User: How can a small helical binder cover exposed aromatic side chains while also satisfying the polar groups between them? That is the problem posed by this site on NADH-quinone oxidoreductase subunit 5 from Clostridia.

Target: MKLEKENIIELLNNKGVEVIDLYPTQIAVKVKKDNIINHLVYLKSIGFDHLSFICAVDFIDEGEFELVYHVWSYTHKIHILNKVRIDRNEPKIPTIVDLWEQAQFYEQEVHEFFGIVFEGNKDLSHLFLENWVDIPPLRKDFDTREFSIRLFDAIPNGGDR

Starting 63-residue minibinder: NYYFYYKIMLHFLIKYEKTGKIDKGDIEEAKDIIEEAEEQGLSKDPDMKKLIDEVKEVLKKLE

Here is the predicted structure of the unmutated complex.
């Protein structure tokens, strides 16, 4: 059954989840590292079946990384951005590949560019920063657009343009 | 929010190019996001329009 945004907000508030931003189709929440897995399991149970992406922001002045787990519900037509702070000096968090297979790609990407370890993910090999000197001329996996999105994601507050 | 739509579509394109693995949820989200962005007039921006057109092209190939 479709839930309206206001119903979802009420459910999150009842579980003590801090709602920090609201837009017509978007909810942003802050979640503690120790609660992130249980939180995402819950969201999946109420219709957030799709993982849109995982990205990270480097809050170097605060000594933290902020992970963003972006989930979407086709049924509810609502996006939830789940923001989690982790210690930059011990950048570890459990993998979510058992919840969404697509997490494999995003966890590898985040690991490669930020050094964040997704515990339980056995295949955090590099996807983008393979040895550039040895890249064959016919390979099509280097893309300046990806480099631009990584710079954009690394800037606190995600750029306001 | 402009960058909200931009990020979703850009991540969609990068995943397609790097893995070729686009599932039904990816397709449905991309269609919904394009509709929302166009309804808000965001396609008037040339960079957003180029991104939307690229996602539409990929969606057409996946039919």
């Amino acid at each position: 059954m479709k839930l309206e945004k206001e119903n979802i907000i009420e459910l999150l508030n009842n579980k003590g989840v801090e709602v920090i931003d609201l837009y017509p189709t978007q909810i942003a929440v802050k979640v503690k590292k120790d609660n992130i897995i249980n939180h995402l399991v819950y969201l999946k149970s109420i219709g957030f079946d799709h993982l849109s992406f995982i990205c990270a922001v480097d809050f170097i002045d605060e000594g933290e990384f902020e992970l963003v787990y972006h989930v979407w519900s086709y049924t509810h037509k609502i996006h939830i951005l789940n923001k989690v702070r982790i210690d930059r000096n011990e950048p570890k968090i459990p993998t979510i590949v058992d919840l969404w297979e697509q997490a494999q790609f995003y966890e590898q990407e985040v690991h490669e560019f930020f050094g964040i370890v997704f515990e339980g993910n056995k295949d955090l090999s590099h996807l983008f920063l393979e040895n550039w000197v040895d890249i064959p001329p016919l390979r099509k996996d280097f893309d300046t657009r990806e480099f631009s999105i990584r710079l954009f994601d690394a800037i606190p507050n995600g750029g306001d343009r | 929010n402009y960058y909200f739509y931009y990020k979703i579509m850009l991540h969609f394109l990068i995943k397609y190019e790097k893995t070729g693995k686009i599932d039904k949820g990816d397709i449905e989200e991309a269609k919904d996001i394009i509709e929302e962005a166009e309804e808000q007039g965001l396609s008037k921006d040339p960079d957003m329009k180029k991104l939307i057109d690229e996602v539409k092209e990929v969606l057409k190939k996946l039919e």

Expert: Burying rings is generally favorable, but polar groups that lose water need new partners. All structures and outcomes here are computed, so real binding may differ. Mutations are always in the binder, and the residues they contact are the target's.

User: What happens with N1D, Y2W and F4G? N1 grazes Y23 and Q26, Y2 has no stable partner, and F4 rests against Q26, H70 and H79.

Expert: This mutant is predicted to bind far worse, with no reliable placement. Glycine removes a packing ring and may loosen the first helix, though the other mutations could contribute.

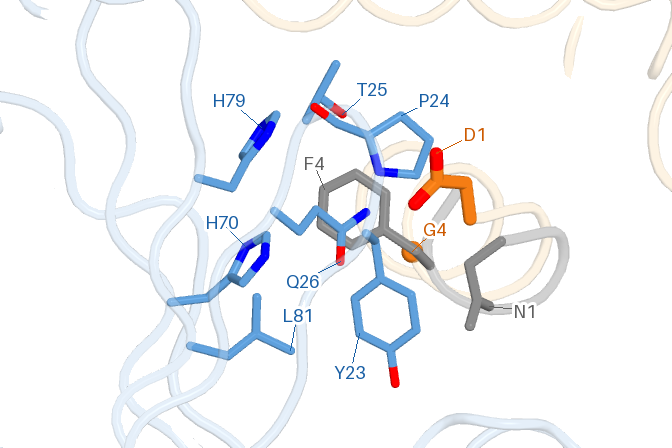
F4G and N1D near target Y23, Q26, H70 and H79, with old side chains gray, new ones orange and target residues blue. Each close-up shows one of several predicted models, with close polar atoms joined by dashes; the text follows the consensus of the predictions, so the two can differ.

User: And K7M, K15H and E28L? K7 touches F152 and pairs with D153, K15 meets F105 and hydrogen-bonds to Q102 and Y106, and E28 lies against W72 and Y74.

Expert: Predicted binding is about the same, so the starting design stays. In a shifted pose, M7 meets F53 and F147, H15 touches Q102 and F105, and L28 keeps both rings. New packing may offset lost polar bonds.

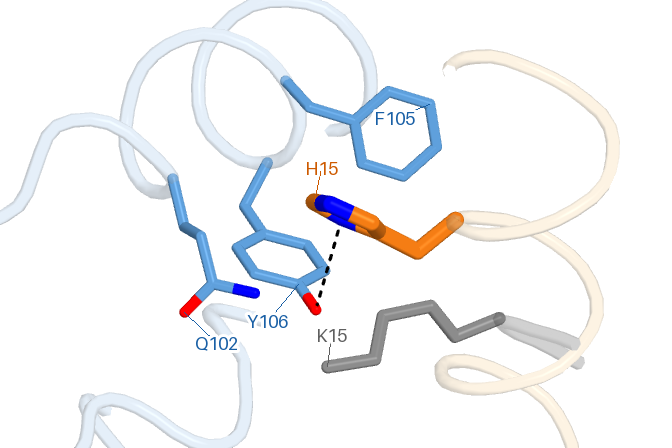
K15H beside target Q102, F105 and Y106.

User: What about I8L and L13W? I8 contacts H70, while L13 brushes R145.

Expert: The pair is predicted to bind worse. L8 adds F53, but W13 finds no lasting partner, and binder K15 loses its hydrogen bond to Y106, a possible cause.

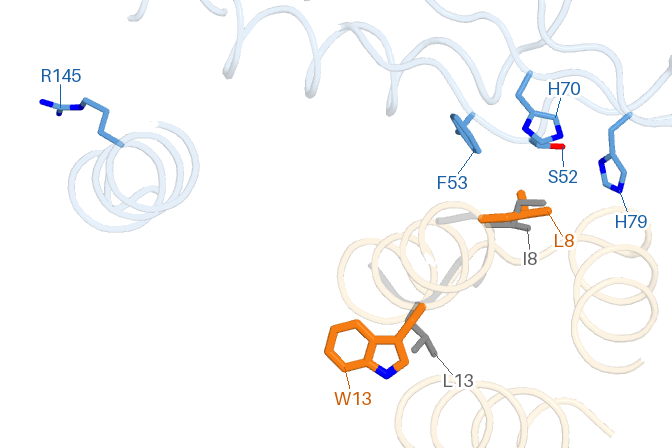
I8L and L13W with target F53, H70 and R145.

User: How do K7Y, H11M and E36Q fare? K7 meets F152 and D153, H11 sits against F53 and I149, and E36 skims T25.

Expert: They are predicted to bind much worse. Y7 reaches F53, C55, F147 and L151, and M11 meets F53 and Y106. The pose shifts and binder D32 loses W72 and K77, perhaps outweighing those gains.

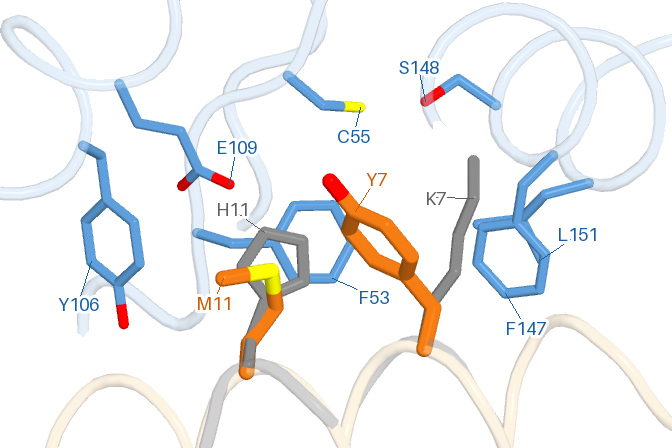
K7Y and H11M near target F53, C55 and Y106, with the old binder laid onto the new pose.

User: What of L10M and K15Y? L10 touches R145 and I149, and K15 engages Q102, F105 and Y106.

Expert: This mutant is predicted to bind better and becomes the best design so far. M10 has no stable contact, while Y15 lies against Q102, F105 and Y106. Tyrosine probably suits that aromatic patch, although its effect is not isolated.

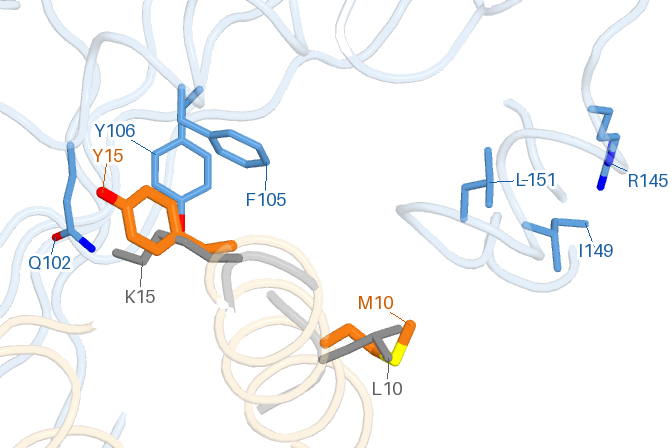
K15Y and L10M with target F105, Y106, R145 and I149.

User: Building on that, what do Y3L and H11I do? Y3 now lacks a steady partner, and H11 touches F53 and Y106.

Expert: Predicted binding is far worse. L3 stays unengaged and I11 keeps both partners, but the pose moves. A branched side chain may fit there less well than a flat ring.

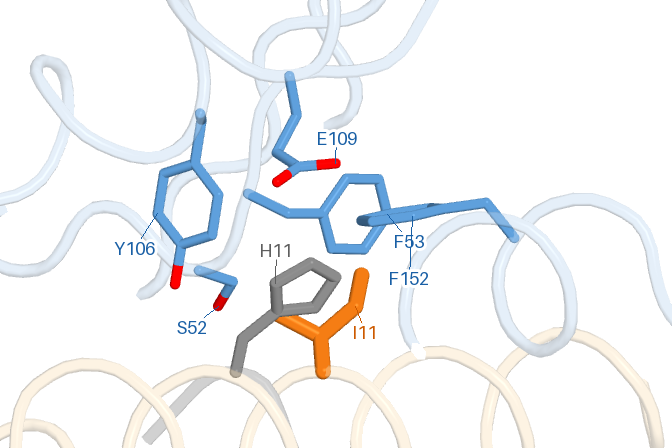
H11I beside target F53 and Y106.

User: And F4T with D32H? F4 covers Q26, H70 and H79, and D32 leans on W72.

Expert: The mutant is predicted to bind far worse and has no dependable pose. This second replacement of F4 by something small suggests its bulk matters, though D32H may share the blame.

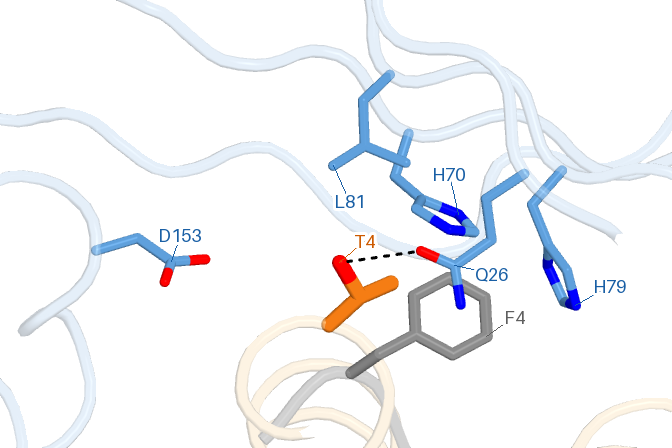
F4T near target Q26, H70 and H79.

User: What about K7D and K18T? K7 touches F53 and forms a salt bridge with D153, while K18 contacts F105.

Expert: Much worse binding is predicted, with the placement uncertain. Aspartate could repel target D153, and threonine may be too short to reach F105.

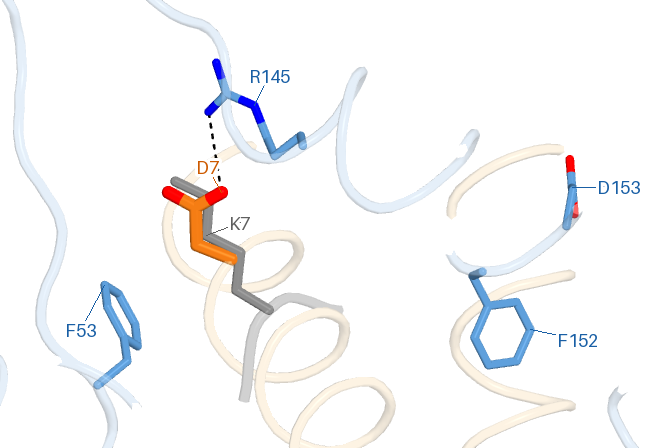
K7D near target F53 and D153.

User: On the second helix, how about D26T, E29Q and D32Y? D26 hydrogen-bonds to H50 and Q102. E29 bonds to H50 and S52 and touches W72 and H79, and D32 meets W72.

Expert: These are predicted to bind far worse, and no clear pose emerges. Removing three carboxylates together plausibly disrupts the polar network.

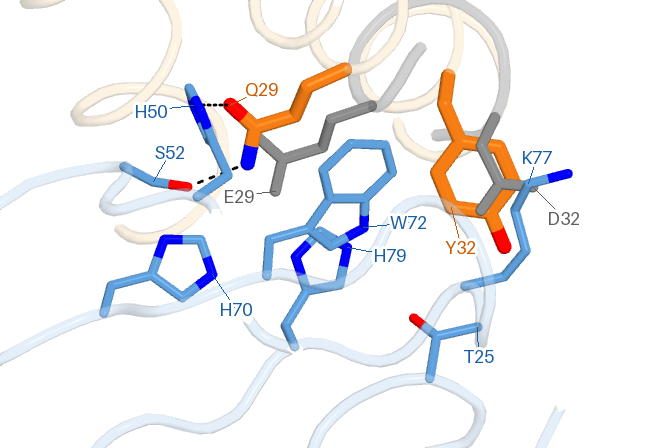
E29Q and D32Y with target H50, S52, W72 and H79.

User: What follows from T19E, D26A and E28P? T19 touches F105, D26 bonds to H50 and Q102, and E28 contacts W72 and Y74.

Expert: The prediction is far worse binding, without a trustworthy pose. Alanine cannot make aspartate's side-chain hydrogen bonds, and proline may distort the helix.

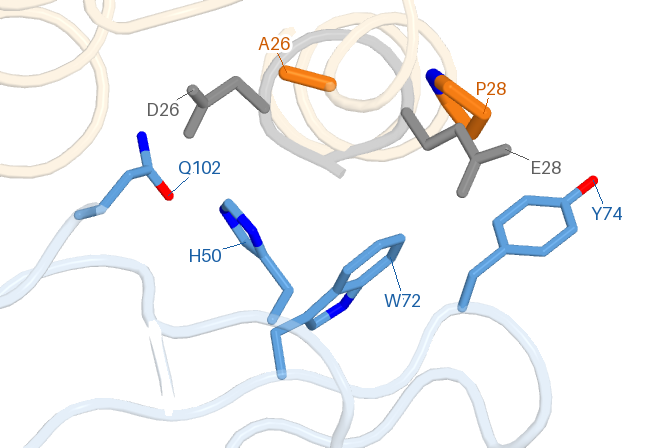
D26A and E28P near target H50, W72, Y74 and Q102, with the mutant laid onto the earlier pose.

User: And Y15H with I33R? Y15 covers Q102, F105 and Y106, while I33 only grazes H79.

Expert: This pair is predicted to bind much worse, and its contacts are unresolved. Histidine at 15 was tolerated in another combination, so the cost may come from giving up tyrosine's larger surface or from adding arginine's charge.

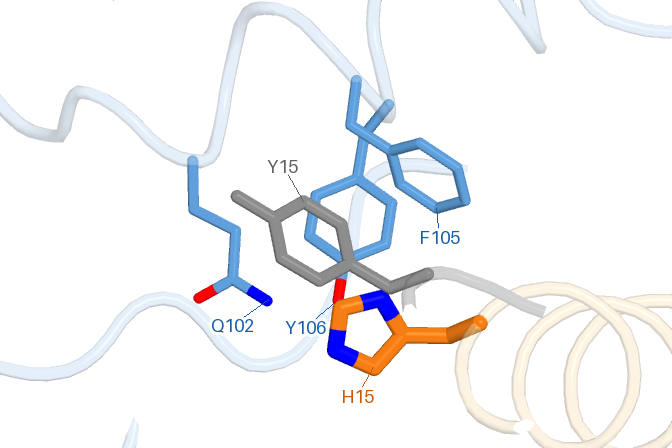
Y15H beside target Q102, F105 and Y106.

User: What about Y15I, at that same patch, with D26Y, which replaces the partner of H50 and Q102?

Expert: Binding is predicted to be far worse, with no settled placement. An aromatic contact and a compact hydrogen-bond acceptor disappear together, and either could matter.

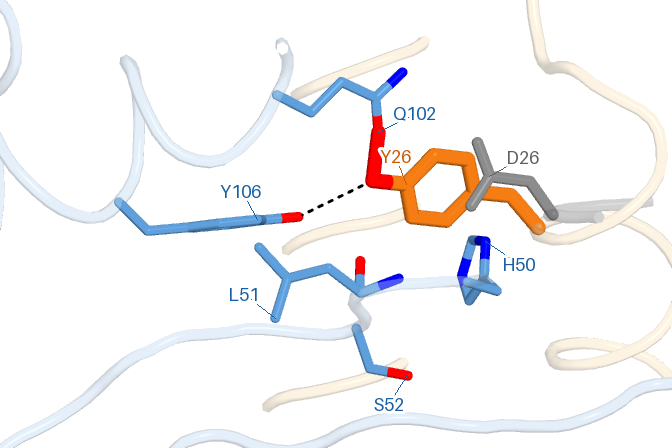
D26Y near target H50 and Q102.

User: How do H11F and E28L fare? H11 touches F53 and Y106, and E28 rests on W72 and Y74.

Expert: Together they are predicted to bind better, and both carry forward. F11 keeps its partners and adds C55, while L28 retains both rings. Both plausibly suit their nonpolar neighbors. E28L appeared earlier in a neutral mutant, which hints that F11 contributes more.

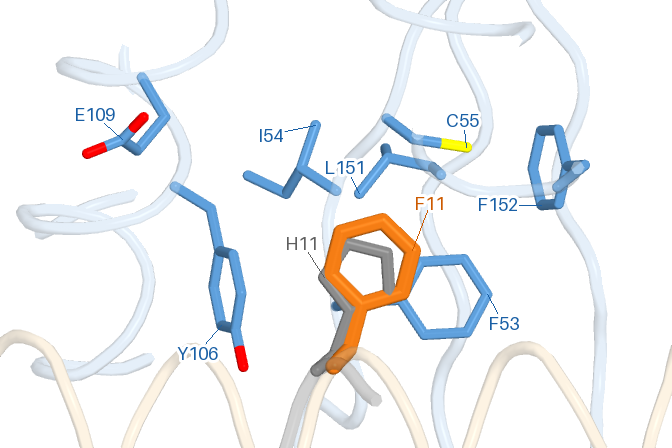
H11F among target F53, C55 and Y106.

User: From there, what do F11L, G25P and E36G do? F11 contacts F53, C55 and Y106, G25 brushes H50 and W72, and E36 hydrogen-bonds to T25.

Expert: The mutant is predicted to bind far worse and cannot be placed reliably. Losing the ring may hurt, and proline and glycine could also unsettle the second helix.

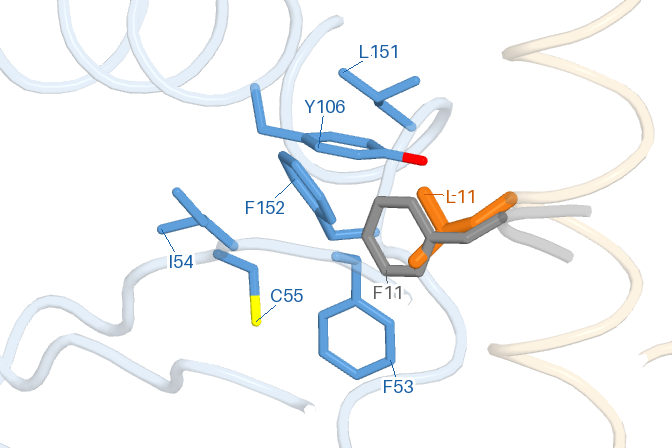
F11L among target F53, C55 and Y106.

User: And Y3E, I8T and M9L? Y3 now touches I155, I8 contacts H70, and M9 has no regular partner.

Expert: Better binding is predicted, making this the best design so far. E3 and L9 make no stable contact, and T8 keeps H70. The pose shifts, and binder F11 gains a backbone hydrogen bond to Y106. That may help, but the contacts do not reveal which mutation is responsible.

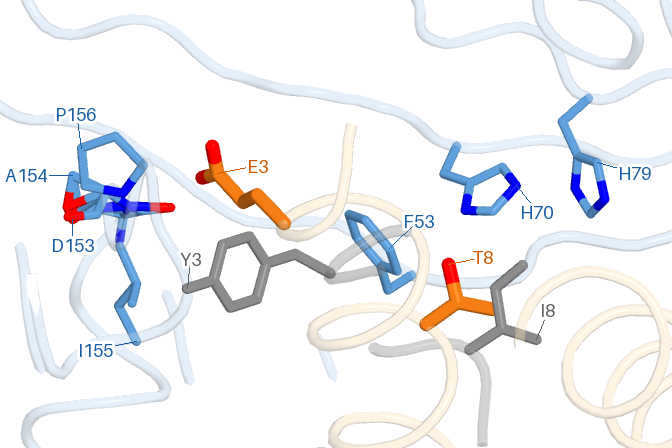
Y3E and I8T with target H70 and I155.

User: What about F11I and I33Y? F11 has that bond plus its packing against F53, C55 and Y106, and I33 touches H79.

Expert: They are predicted to bind much worse, with no convincing pose. This again suggests that position 11 prefers a ring, although tyrosine might also crowd target H79.

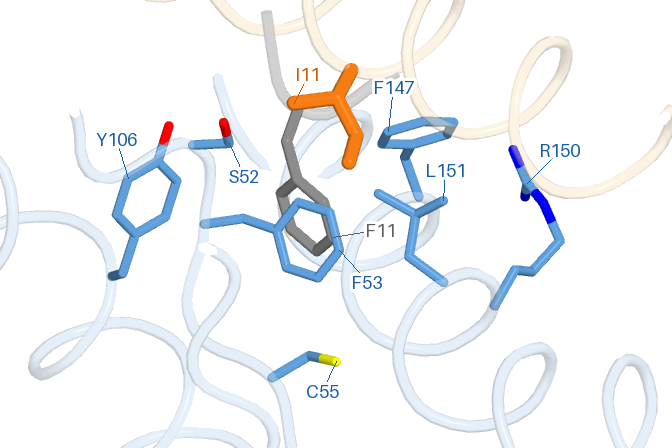
F11I near target F53, C55 and Y106.

User: And N1L with S43D? N1 touches Y23 and hydrogen-bonds to Q26, while S43, in a loop, has no steady partner.

Expert: This mutant is predicted to bind worse. L1 keeps Y23 but loses the Q26 bond, and in the shifted pose binder F11 loses its backbone bond to Y106. Those losses may explain the decline.

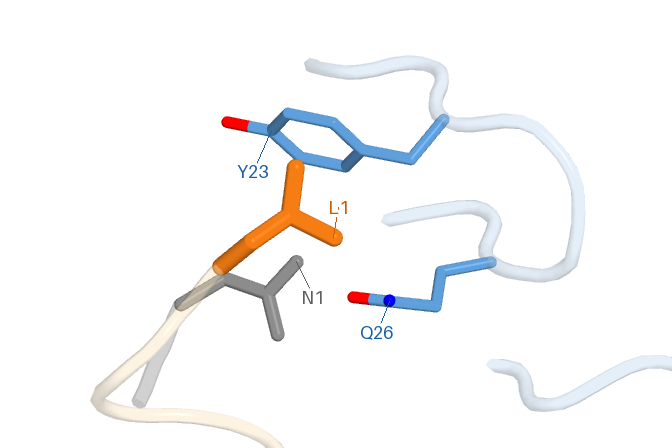
N1L beside target Y23 and Q26.

User: Which design is best overall?

Expert: The one carrying Y3E, I8T, M9L, L10M, H11F, K15Y and E28L. It is predicted to bind far better than the start, with a confidently modelled interface.

Final sequence: NYEFYYKTLMFFLIYYEKTGKIDKGDILEAKDIIEEAEEQGLSKDPDMKKLIDEVKEVLKKLE

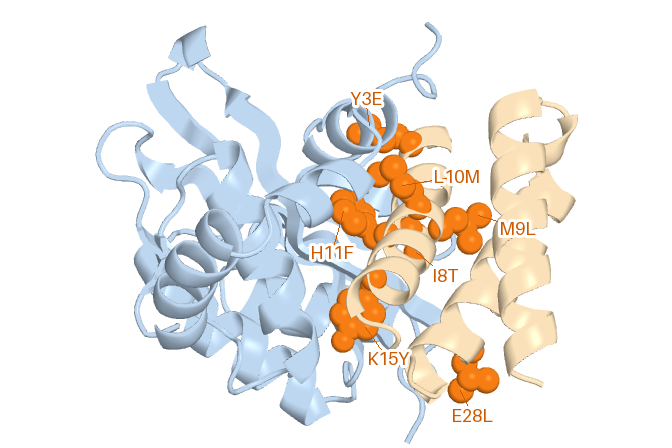
The final complex, with the target pale blue, the binder pale orange and side chains that differ from the start as orange spheres.

User: So what does this target want from a binder?

Expert: The predictions favor three aromatic residues on the binder's first helix: F4 against target Q26, H70, H79 and L81, F11 against F53, C55 and Y106, and Y15 against Q102, F105 and Y106.

On the second helix they favor carboxylates, with D26 bonding to target H50 and Q102, E29 to S52, H70 and H79, and D32 pairing with K77. Nonpolar L28 and I33 fit alongside, and at the edges binder N1 and E36 supply hydrogen bonds to Q26 and T25.

They disfavor small or aliphatic replacements for the three rings, removal of those carboxylates, an acid at binder position 7 near target D153, and new prolines or glycines in the helices. Because the mutations come in groups, each preference remains an inference.